# Exploring a minibinder's interface with a histidine kinase

A phenylalanine in a loop is the lone aromatic residue of this mostly helical site on a histidine kinase from Halalkalibacter krulwichiae. Facing it is a 63-residue minibinder with two helices. The effects on binding described here may be plausible, but they and the structures are computed, not measured.

Target sequence, possibly a single domain: MNDSLTDEEKEKFRLSLLLKELERINAIIEEMLLLAKPNKPNFKEQYIEEIIDEIFPLIKHSSENKKIEFSIQLDRQLVMVDSQQLKQVFHNLIRNSVESIQDIGKISIYSQLTTTEYLIYISDNGAGIPGSIQNSIFTPFTTSKDSGTGLGLAIVQRIIDNHSGSIRLISSKEGETIFLIKIPRSLSNKPT

Starting binder: GRAARRARRLRRSVRRLAREIIAAPPGPGAEPLKAEAFRLRDELDALADEVIALDDRLERRRQ

Folding the sequences together gives this model.
């Protein structure tokens, strides 16, 4: 049995790989164009639960090939946020959690309130982030995977910074990755 | 070949610009970076059209 690729078949395969690379470049450009718009948030009173509810159906569909239990327990408190920017934050973080889970897993989103802050924890029981990159995960193009643009966490950090908040990796190991987002309450709850 | 080399150069330019945009403070200093992003998208579109045309020619020749 003598199977070999023709010159045309080799060139066709090379072109298919090139088209995939161009698609990756396009995804980066599209994200850059979103970031290059004025970054000033359009603050409005929002419930975080409602923001997550709006993106959740898309996340469920994208994770249908896995058995993922979602647990969402958020304090119902108005905060002053840009809901479109926060949708991007949650979409990026939850997609990372889905990608970290091979077949069966759990993703939890829960909050705590302090006097000054709304705290949001996003937790998964996936494979975890390699220790070698944990200190640089918010740097563009730092990745343990070849999927996506490599900008997701950098975009998340920029959006949260523009909300005068913070994001950090609390813990990451096999079976547990936890991100903490802090959003100030001082910009919200004022009567007009 | 030539198309692959152009794609690698474009990838490097796009990645460098992305780092600049993310690091840039909010404000009018971002306008040149936005203009560069549009220029890079034009380069990508032109290259993609070329690669798609080559792919279509090869598909027809497989007949």
């Amino acid at each position: 049995m003598n199977d070999s690729l023709t010159d045309e078949e080799k060139e066709k395969f090379r072109l298919s790989l090139l088209l995939k690379e161009l698609e990756r470049i396009n995804a980066i450009i599209e994200e850059m164009l979103l970031l290059a718009k004025p970054n000033k948030p359009n603050f409005k009173e929002q419930y975080i639960e409602e923001i997550i509810d709006e993106i959740f159906p898309l996340i469920k569909h994208s994770s249908e090939n896995k058995k993922i239990e979602f647990s969402i327990q958020l304090d119902r408190q108005l905060v002053m946020v840009d809901s479109q920017q926060l949708k991007q934050v949650f979409h990026n973080l939850i997609r990372n959690s889905v990608e970290s889970i091979q077949d069966i897993g759990k993703i939890s989103i829960y909050s705590q309130l302090t006097t000054t802050e709304y705290l949001i924890y996003i937790s998964d029981n996936g494979a975890g982030i390699p220790g070698s990159i944990q200190n640089s995960i918010f740097t563009p193009f730092t990745t343990s995977k070849d999927s996506g643009t490599g900008l997701g966490l950098a975009i998340v950090q920029r959006i949260i910074d523009n909300h005068s908040g913070s994001i950090r990796l609390i813990s990451s190991k096999e079976g547990e990755t936890i991100f903490l987002i802090k959003i100030p309450r001082s910009l919200s709850n004022k009567p007009t | 070949g030539r198309a692959a080399r152009r794609a690698r150069r474009l990838r490097r330019s796009v990645r460098r610009l992305a780092r600049e945009i993310i690091a840039a403070p909010p404000g009018p200093g971002a306008e040149p970076l936005k203009a560069e992003a549009f220029r890079l998208r034009d380069e990508l579109d032109a290259l993609a059209d070329e690669v798609i045309a080559l792919d279509d020619r090869l598909e027809r020749r497989r007949q």

Each mutant is made from the running best, initially the starting binder, and compared with it. Substitutions are always in the binder, and the residues they contact belong to the target.

## 1. I22M/K34R/F38Y/R41L

What happens when I22 (against target L35, P140 and A154), K34 (on A36), F38 (on L33) and R41 (salt-bridged to E30) all change?

Result: Computed binding goes down. L41 keeps target I29 but loses E30 and L33, a plausible cause, since the other three retain their partners.

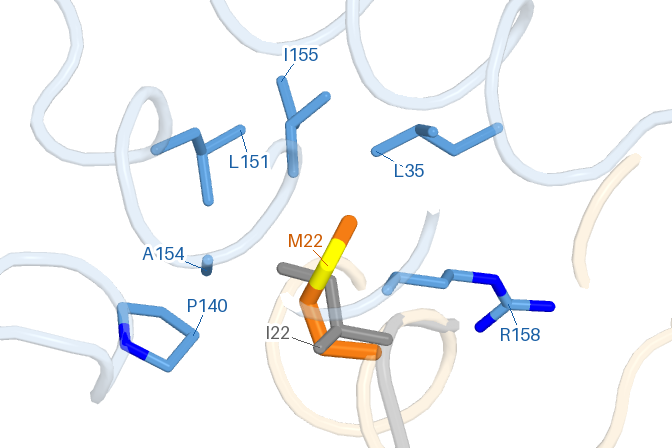
I22M near target L35, P140 and A154, with the old side chain gray, the new one orange and target residues blue. Throughout, dashed lines are the polar contacts of just the one model drawn; the text goes by what most predictions agree on, which may be fewer bonds.

## 2. G1A/R11P/R15H/D55G

Binder R11 pairs with target E21, R15 rests on F141, D55 pairs with K12, and G1 has no steady partner. How does replacing them play out?

Result: The mutant is predicted to bind far more weakly. Both salt bridges vanish, and proline probably disrupts the first helix.

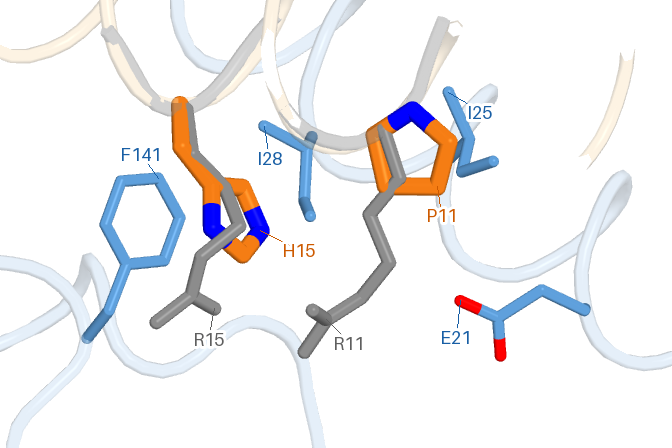
R11P and R15H with target E21, I25 and F141.

## 3. A3F/I22E/L54N

What follows from changing A3, which grazes target L18, I22, among L35, P140 and A154, and L54, on L15?

Result: Predicted binding is greatly reduced. No reliable pose emerges, so contacts cannot explain it, though polar groups probably suit these nonpolar patches poorly.

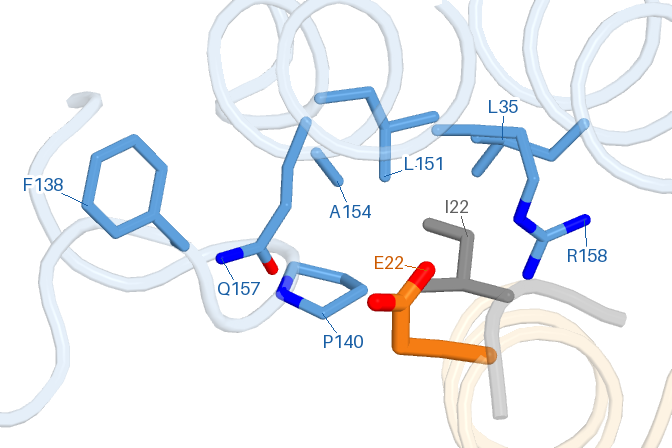
I22E with target L35, P140 and A154.

## 4. L17G/A18Y/K34Y

Binder L17 and A18 share target M32, A18 also meets F141 and L151, and K34 touches A36. What do these substitutions do?

Result: They are predicted to weaken binding. The binder shifts, with Y18 landing on target I29 and L33 and the first helix leaving I25. Tyrosine may be too large for alanine's niche.

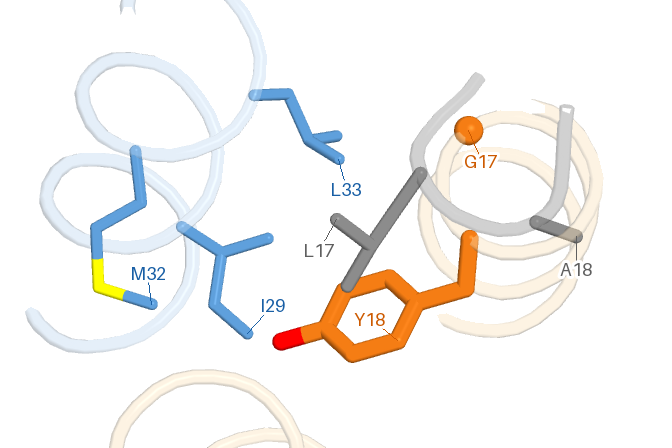
A18Y and L17G by target I29, M32 and L33, with the old binder laid onto the new pose.

## 5. A48D/D55G/E59Y

Binder D55 and E59 both form salt bridges with target K12, while A48 brushes L22. Does replacing them matter?

Result: Predicted binding is essentially unchanged, and the mutant is not kept. Both bridges go, while binder R62 pairs with target E8, so these charge pairs seem dispensable or interchangeable.

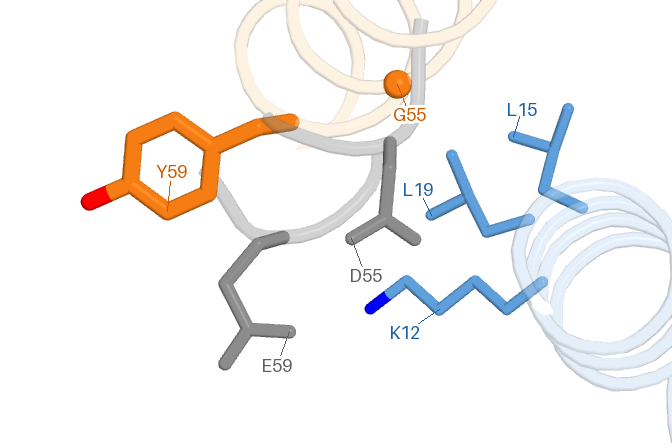
D55G and E59Y with target K12 and L15.

## 6. R11S/A18S/I52F

What if serines replace R11, paired with target E21, and A18, against M32, F141 and L151, while I52, skimming L19, becomes aromatic?

Result: The mutant comes out behind in the prediction, although F52 settles on target L19. The lost E21 bridge or the S18 hydroxyl among nonpolar neighbors could be responsible.

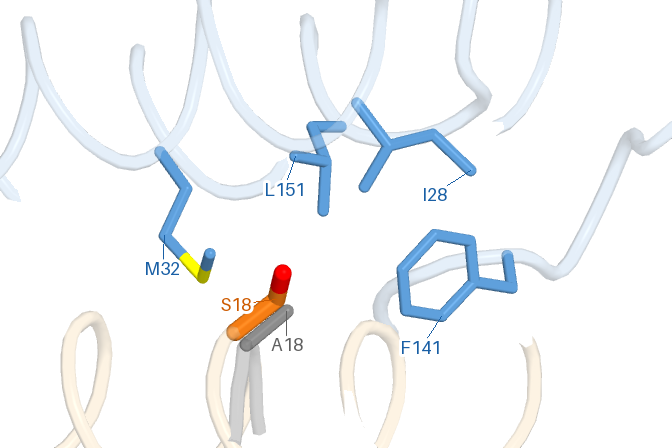
A18S with target M32, F141 and L151.

## 7. A18Q/F38D/R41Q/L54Q

How do these polar replacements fare at A18 (by target F141), F38 (on L33), R41 (paired with E30) and L54 (on L15)?

Result: Computed binding goes down sharply. Q18 lies on target I28 and M32, and binder R15 and R19 lose the F141 loop. Crowding at position 18 is one possible cause among several.

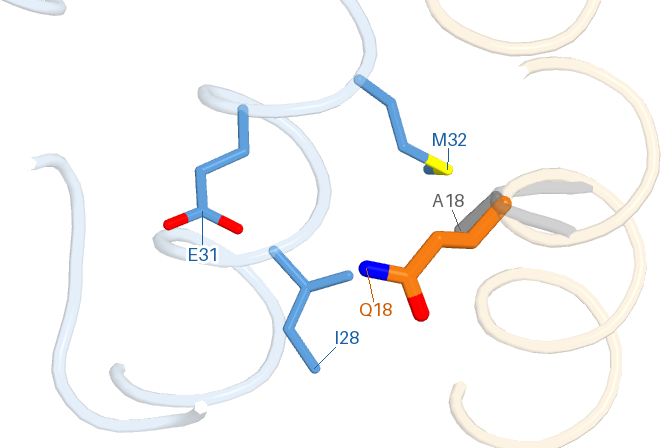
A18Q by target I28, E31 and M32, with the old binder laid onto the new pose.

## 8. R19Y/I22L/L44H

Binder R19 covers target P140 and F141, I22 meets L35, P140 and A154, and L44 touches L22, I25, N26 and I29. What does exchanging them bring?

Result: Computed binding stays about level, so the starting binder remains. Binder L22 and H44 add hydrogen bonds, to target R158 and the target L22 backbone respectively, without evident net benefit.

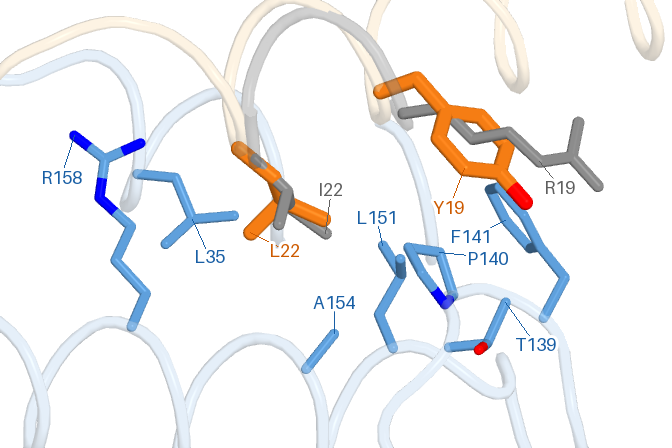
I22L and R19Y with target P140, F141 and R158.

## 9. L17K/A18F/K34W/D55W

What comes of altering L17 and A18, both on target M32, along with K34, on A36, and D55, paired with K12?

Result: The mutant falls far behind in the prediction. K17 pairs with target E30, but the pose shifts and F18 moves to I29 and L33. The resemblance to mutant 4 suggests that rings do not fit at position 18.

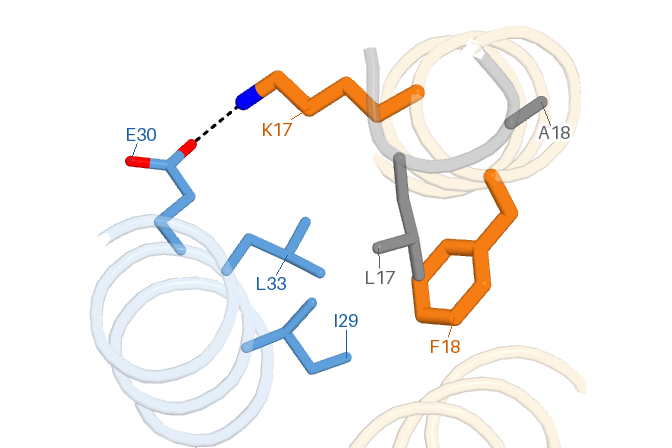
A18F and L17K by target I29, E30 and L33, with the old binder laid onto the new pose.

## 10. A30M/K34R/L44H/L58V

Binder A30 barely reaches target A36, K34 rests on it, L44 lies by L22 and I25, and L58 meets E11 and K12. How does this set fare?

Result: It is predicted to bind more tightly and becomes the running best. M30 sits against target A36, H44 hydrogen-bonds to the target L22 backbone, and binder A24 gains a backbone hydrogen bond to R158. Methionine's reach may help, but no substitution is isolated.

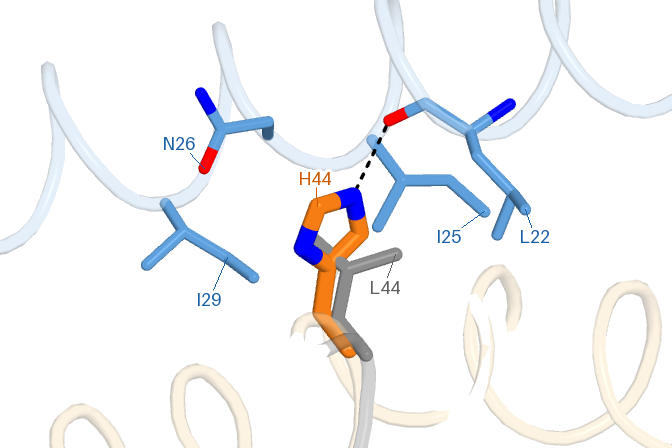
L44H with target L22, I25, N26 and I29.

## 11. A4M/R15Q/A24S/G27H

What about changing A4 (grazing target L18), R15 (on F141), A24 (hydrogen-bonded to R158) and the unengaged G27?

Result: Predicted binding is reduced, even though M4 gains target L17 and L18 and H27 reaches K40. Binder V14 loses target I25, but the contacts offer no clear explanation.

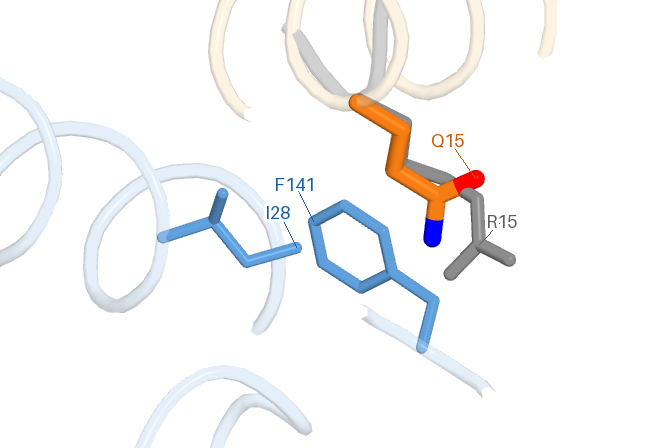
R15Q with target I28 and F141.

## 12. A24L/A37R/F38W/R62K

Binder A37 and F38 both touch target L33, A24 bonds to R158, and R62 meets E8. What is the effect of substituting them?

Result: The mutant is predicted to bind more weakly. R37 adds target M32, but W38 and binder R41 leave L33, and L24 lacks the R158 bond. Extra bulk may disturb the fit around L33.

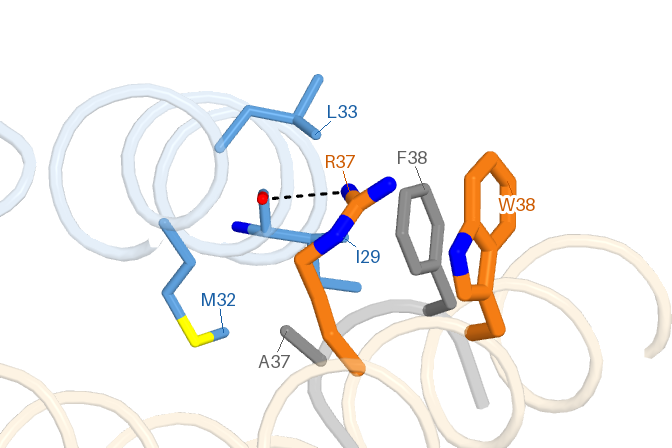
A37R and F38W with target M32 and L33.

## 13. R19Y/I22L/E31A

Two substitutions from mutant 8 return, at R19 (on target P140 and F141) and I22 (by L35, P140 and A154). What happens when the unengaged binder E31 also changes?

Result: Computed binding goes up, giving a new running best. Y19 keeps both loop partners, binder L22 adds target I155 and R158, and binder P26 and P28 reach P41, N162 and K40. Since the pair brings no net gain in mutant 8, E31A or the changed background may help seat this region.

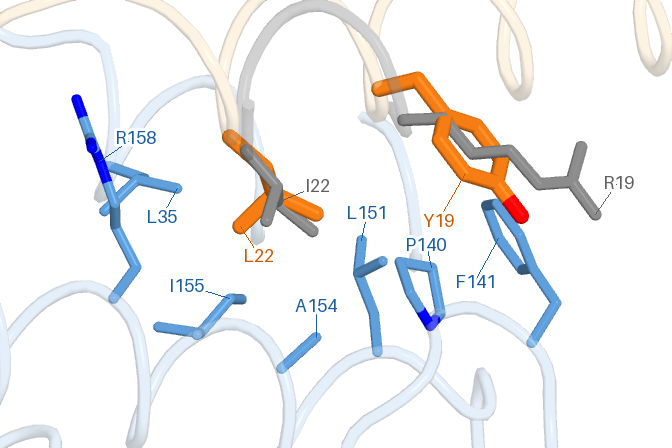
I22L and R19Y with target P140, F141, I155 and R158.

## 14. A4G/R34I/R62K

Binder R34 spans target L33, A36 and P38, A4 skims L18, and R62 touches E8. Where do these substitutions lead?

Result: They are predicted to weaken binding greatly. I34 retains only A36, and binder P26 and P28 lose their partners. A short, branched side chain may support this region poorly, and glycine may loosen the first helix.

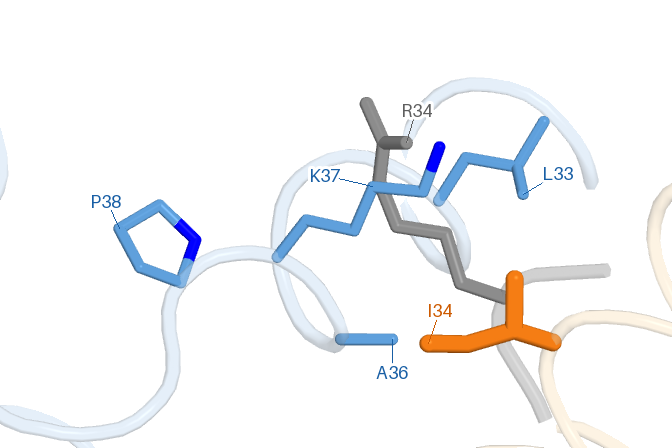
R34I with target L33, A36 and P38.

## 15. I21W/F38W/R41V

What if tryptophans replace I21 (against target M32, L35 and A36) and F38 (on L33), and valine replaces R41 (paired with E30)?

Result: Predicted binding is much reduced. W21 meets target M32 and K37, binder L22 loses L35 and A154, and the E30 bridge disappears. The large ring at position 21 probably displaces its neighbors.

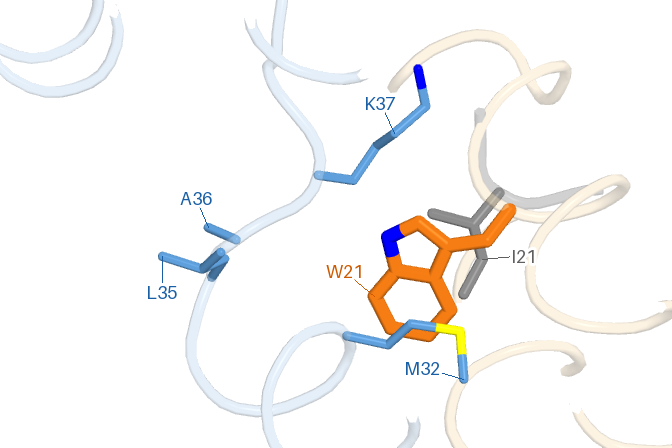
I21W with target M32, L35, A36 and K37.

## 16. Y19R/M30S/F38R/V58L

Binder Y19 (on target P140 and F141) and V58 (on E11 and K12) revert, while M30 (on A36 and K37) and F38 (on L33) turn polar. How does that compare?

Result: It comes out behind in the prediction. L58 adds target E8 and S30 hydrogen-bonds to the A36 backbone, but R19 loses P140 and R38 scarcely reaches L33. Thinner nonpolar contact is a likely cost.

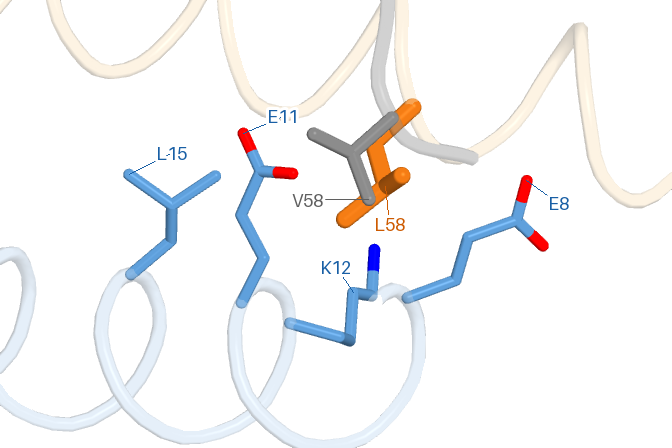
V58L with target E8, E11 and K12.

## 17. L10K/P25D/F38R

What do charges do in place of L10 (on target I25), P25 (brushing R158) and F38 (on L33)?

Result: Computed binding goes down steeply. The pose shifts, K10 ends up near target E23 and N26, and D25 and R38 have no steady partners. The nonpolar surfaces of I25 and L33 presumably suit the original residues better.

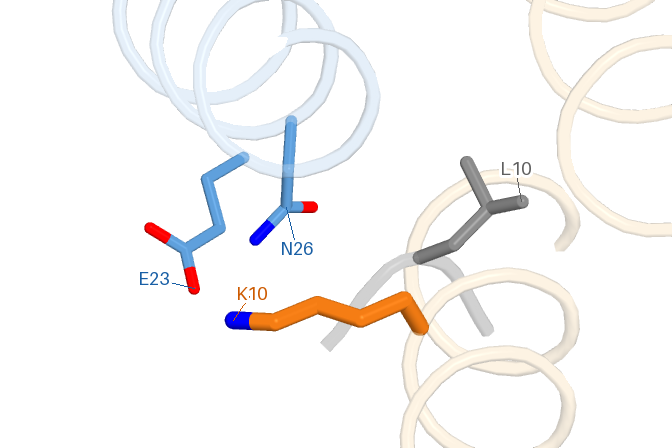
L10K by target E23 and N26, with the old binder laid onto the new pose.

## 18. R11A/L22K/P28S

Binder R11 pairs with target E21, binder L22 nestles among L35, P140, A154, I155 and R158, and P28 touches K40. What does replacing them do?

Result: The mutant is predicted to bind more weakly. K22 hydrogen-bonds to target Q157 but gives up I155 and R158, and the E21 and K40 contacts go. These losses probably outweigh the new bond.

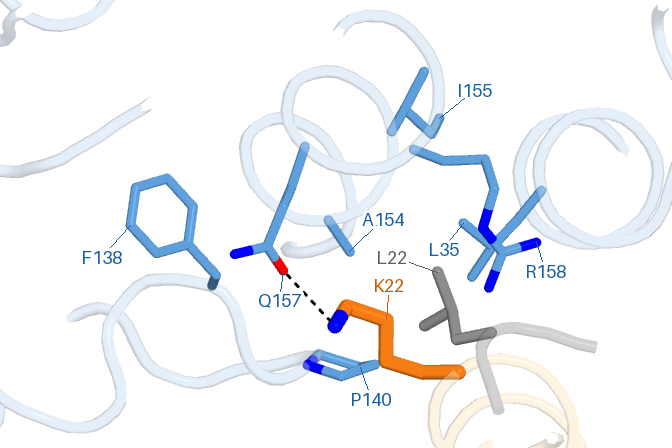
L22K with target L35, I155, Q157 and R158.

## What does this target want from a binder?

The overall best is mutant 13, which carries R19Y/I22L/A30M/E31A/K34R/L44H/L58V and is predicted to bind far more tightly than the start, with a confidently modelled interface.

Final sequence: GRAARRARRLRRSVRRLAYEILAAPPGPGMAPLRAEAFRLRDEHDALADEVIALDDRVERRRQ

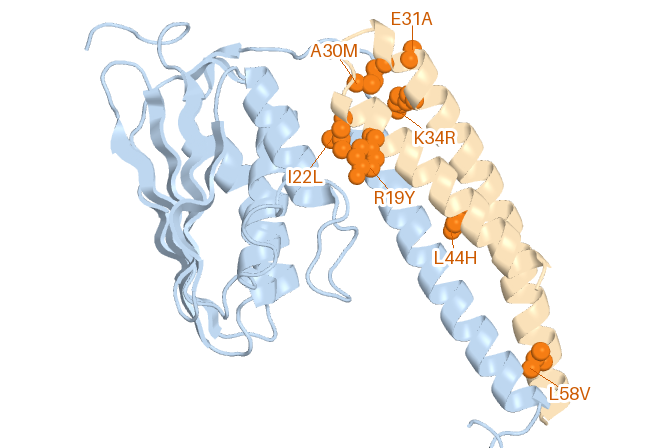
The final complex, with the target pale blue, the binder pale orange and side chains that differ from the start as orange spheres.

Because substitutions come in groups, preferences at single positions are inferences. On the first helix, the predictions favor aliphatic residues at binder positions 10, 14, 17 and 21, along the target stretch from I25 to A36. They favor a small alanine at 18 against target M32, F141 and L151. In the final background, tyrosine at 19 covers P140 and F141, and leucine at 22 fills the space between L35 and I155.

On the second helix, they favor the long side chains of binder M30 and R34 around target A36, together with alanine at 31. Binder A37 and F38 cover target L33, R41 pairs with E30, and position 44 accommodates leucine or histidine. The salt bridges to target K12 appear more negotiable.

The predictions disfavor combinations that enlarge position 18 or 21, put charge at 10, 22 or 38, strip arginine from 11 or 41, or introduce proline or glycine into the first helix.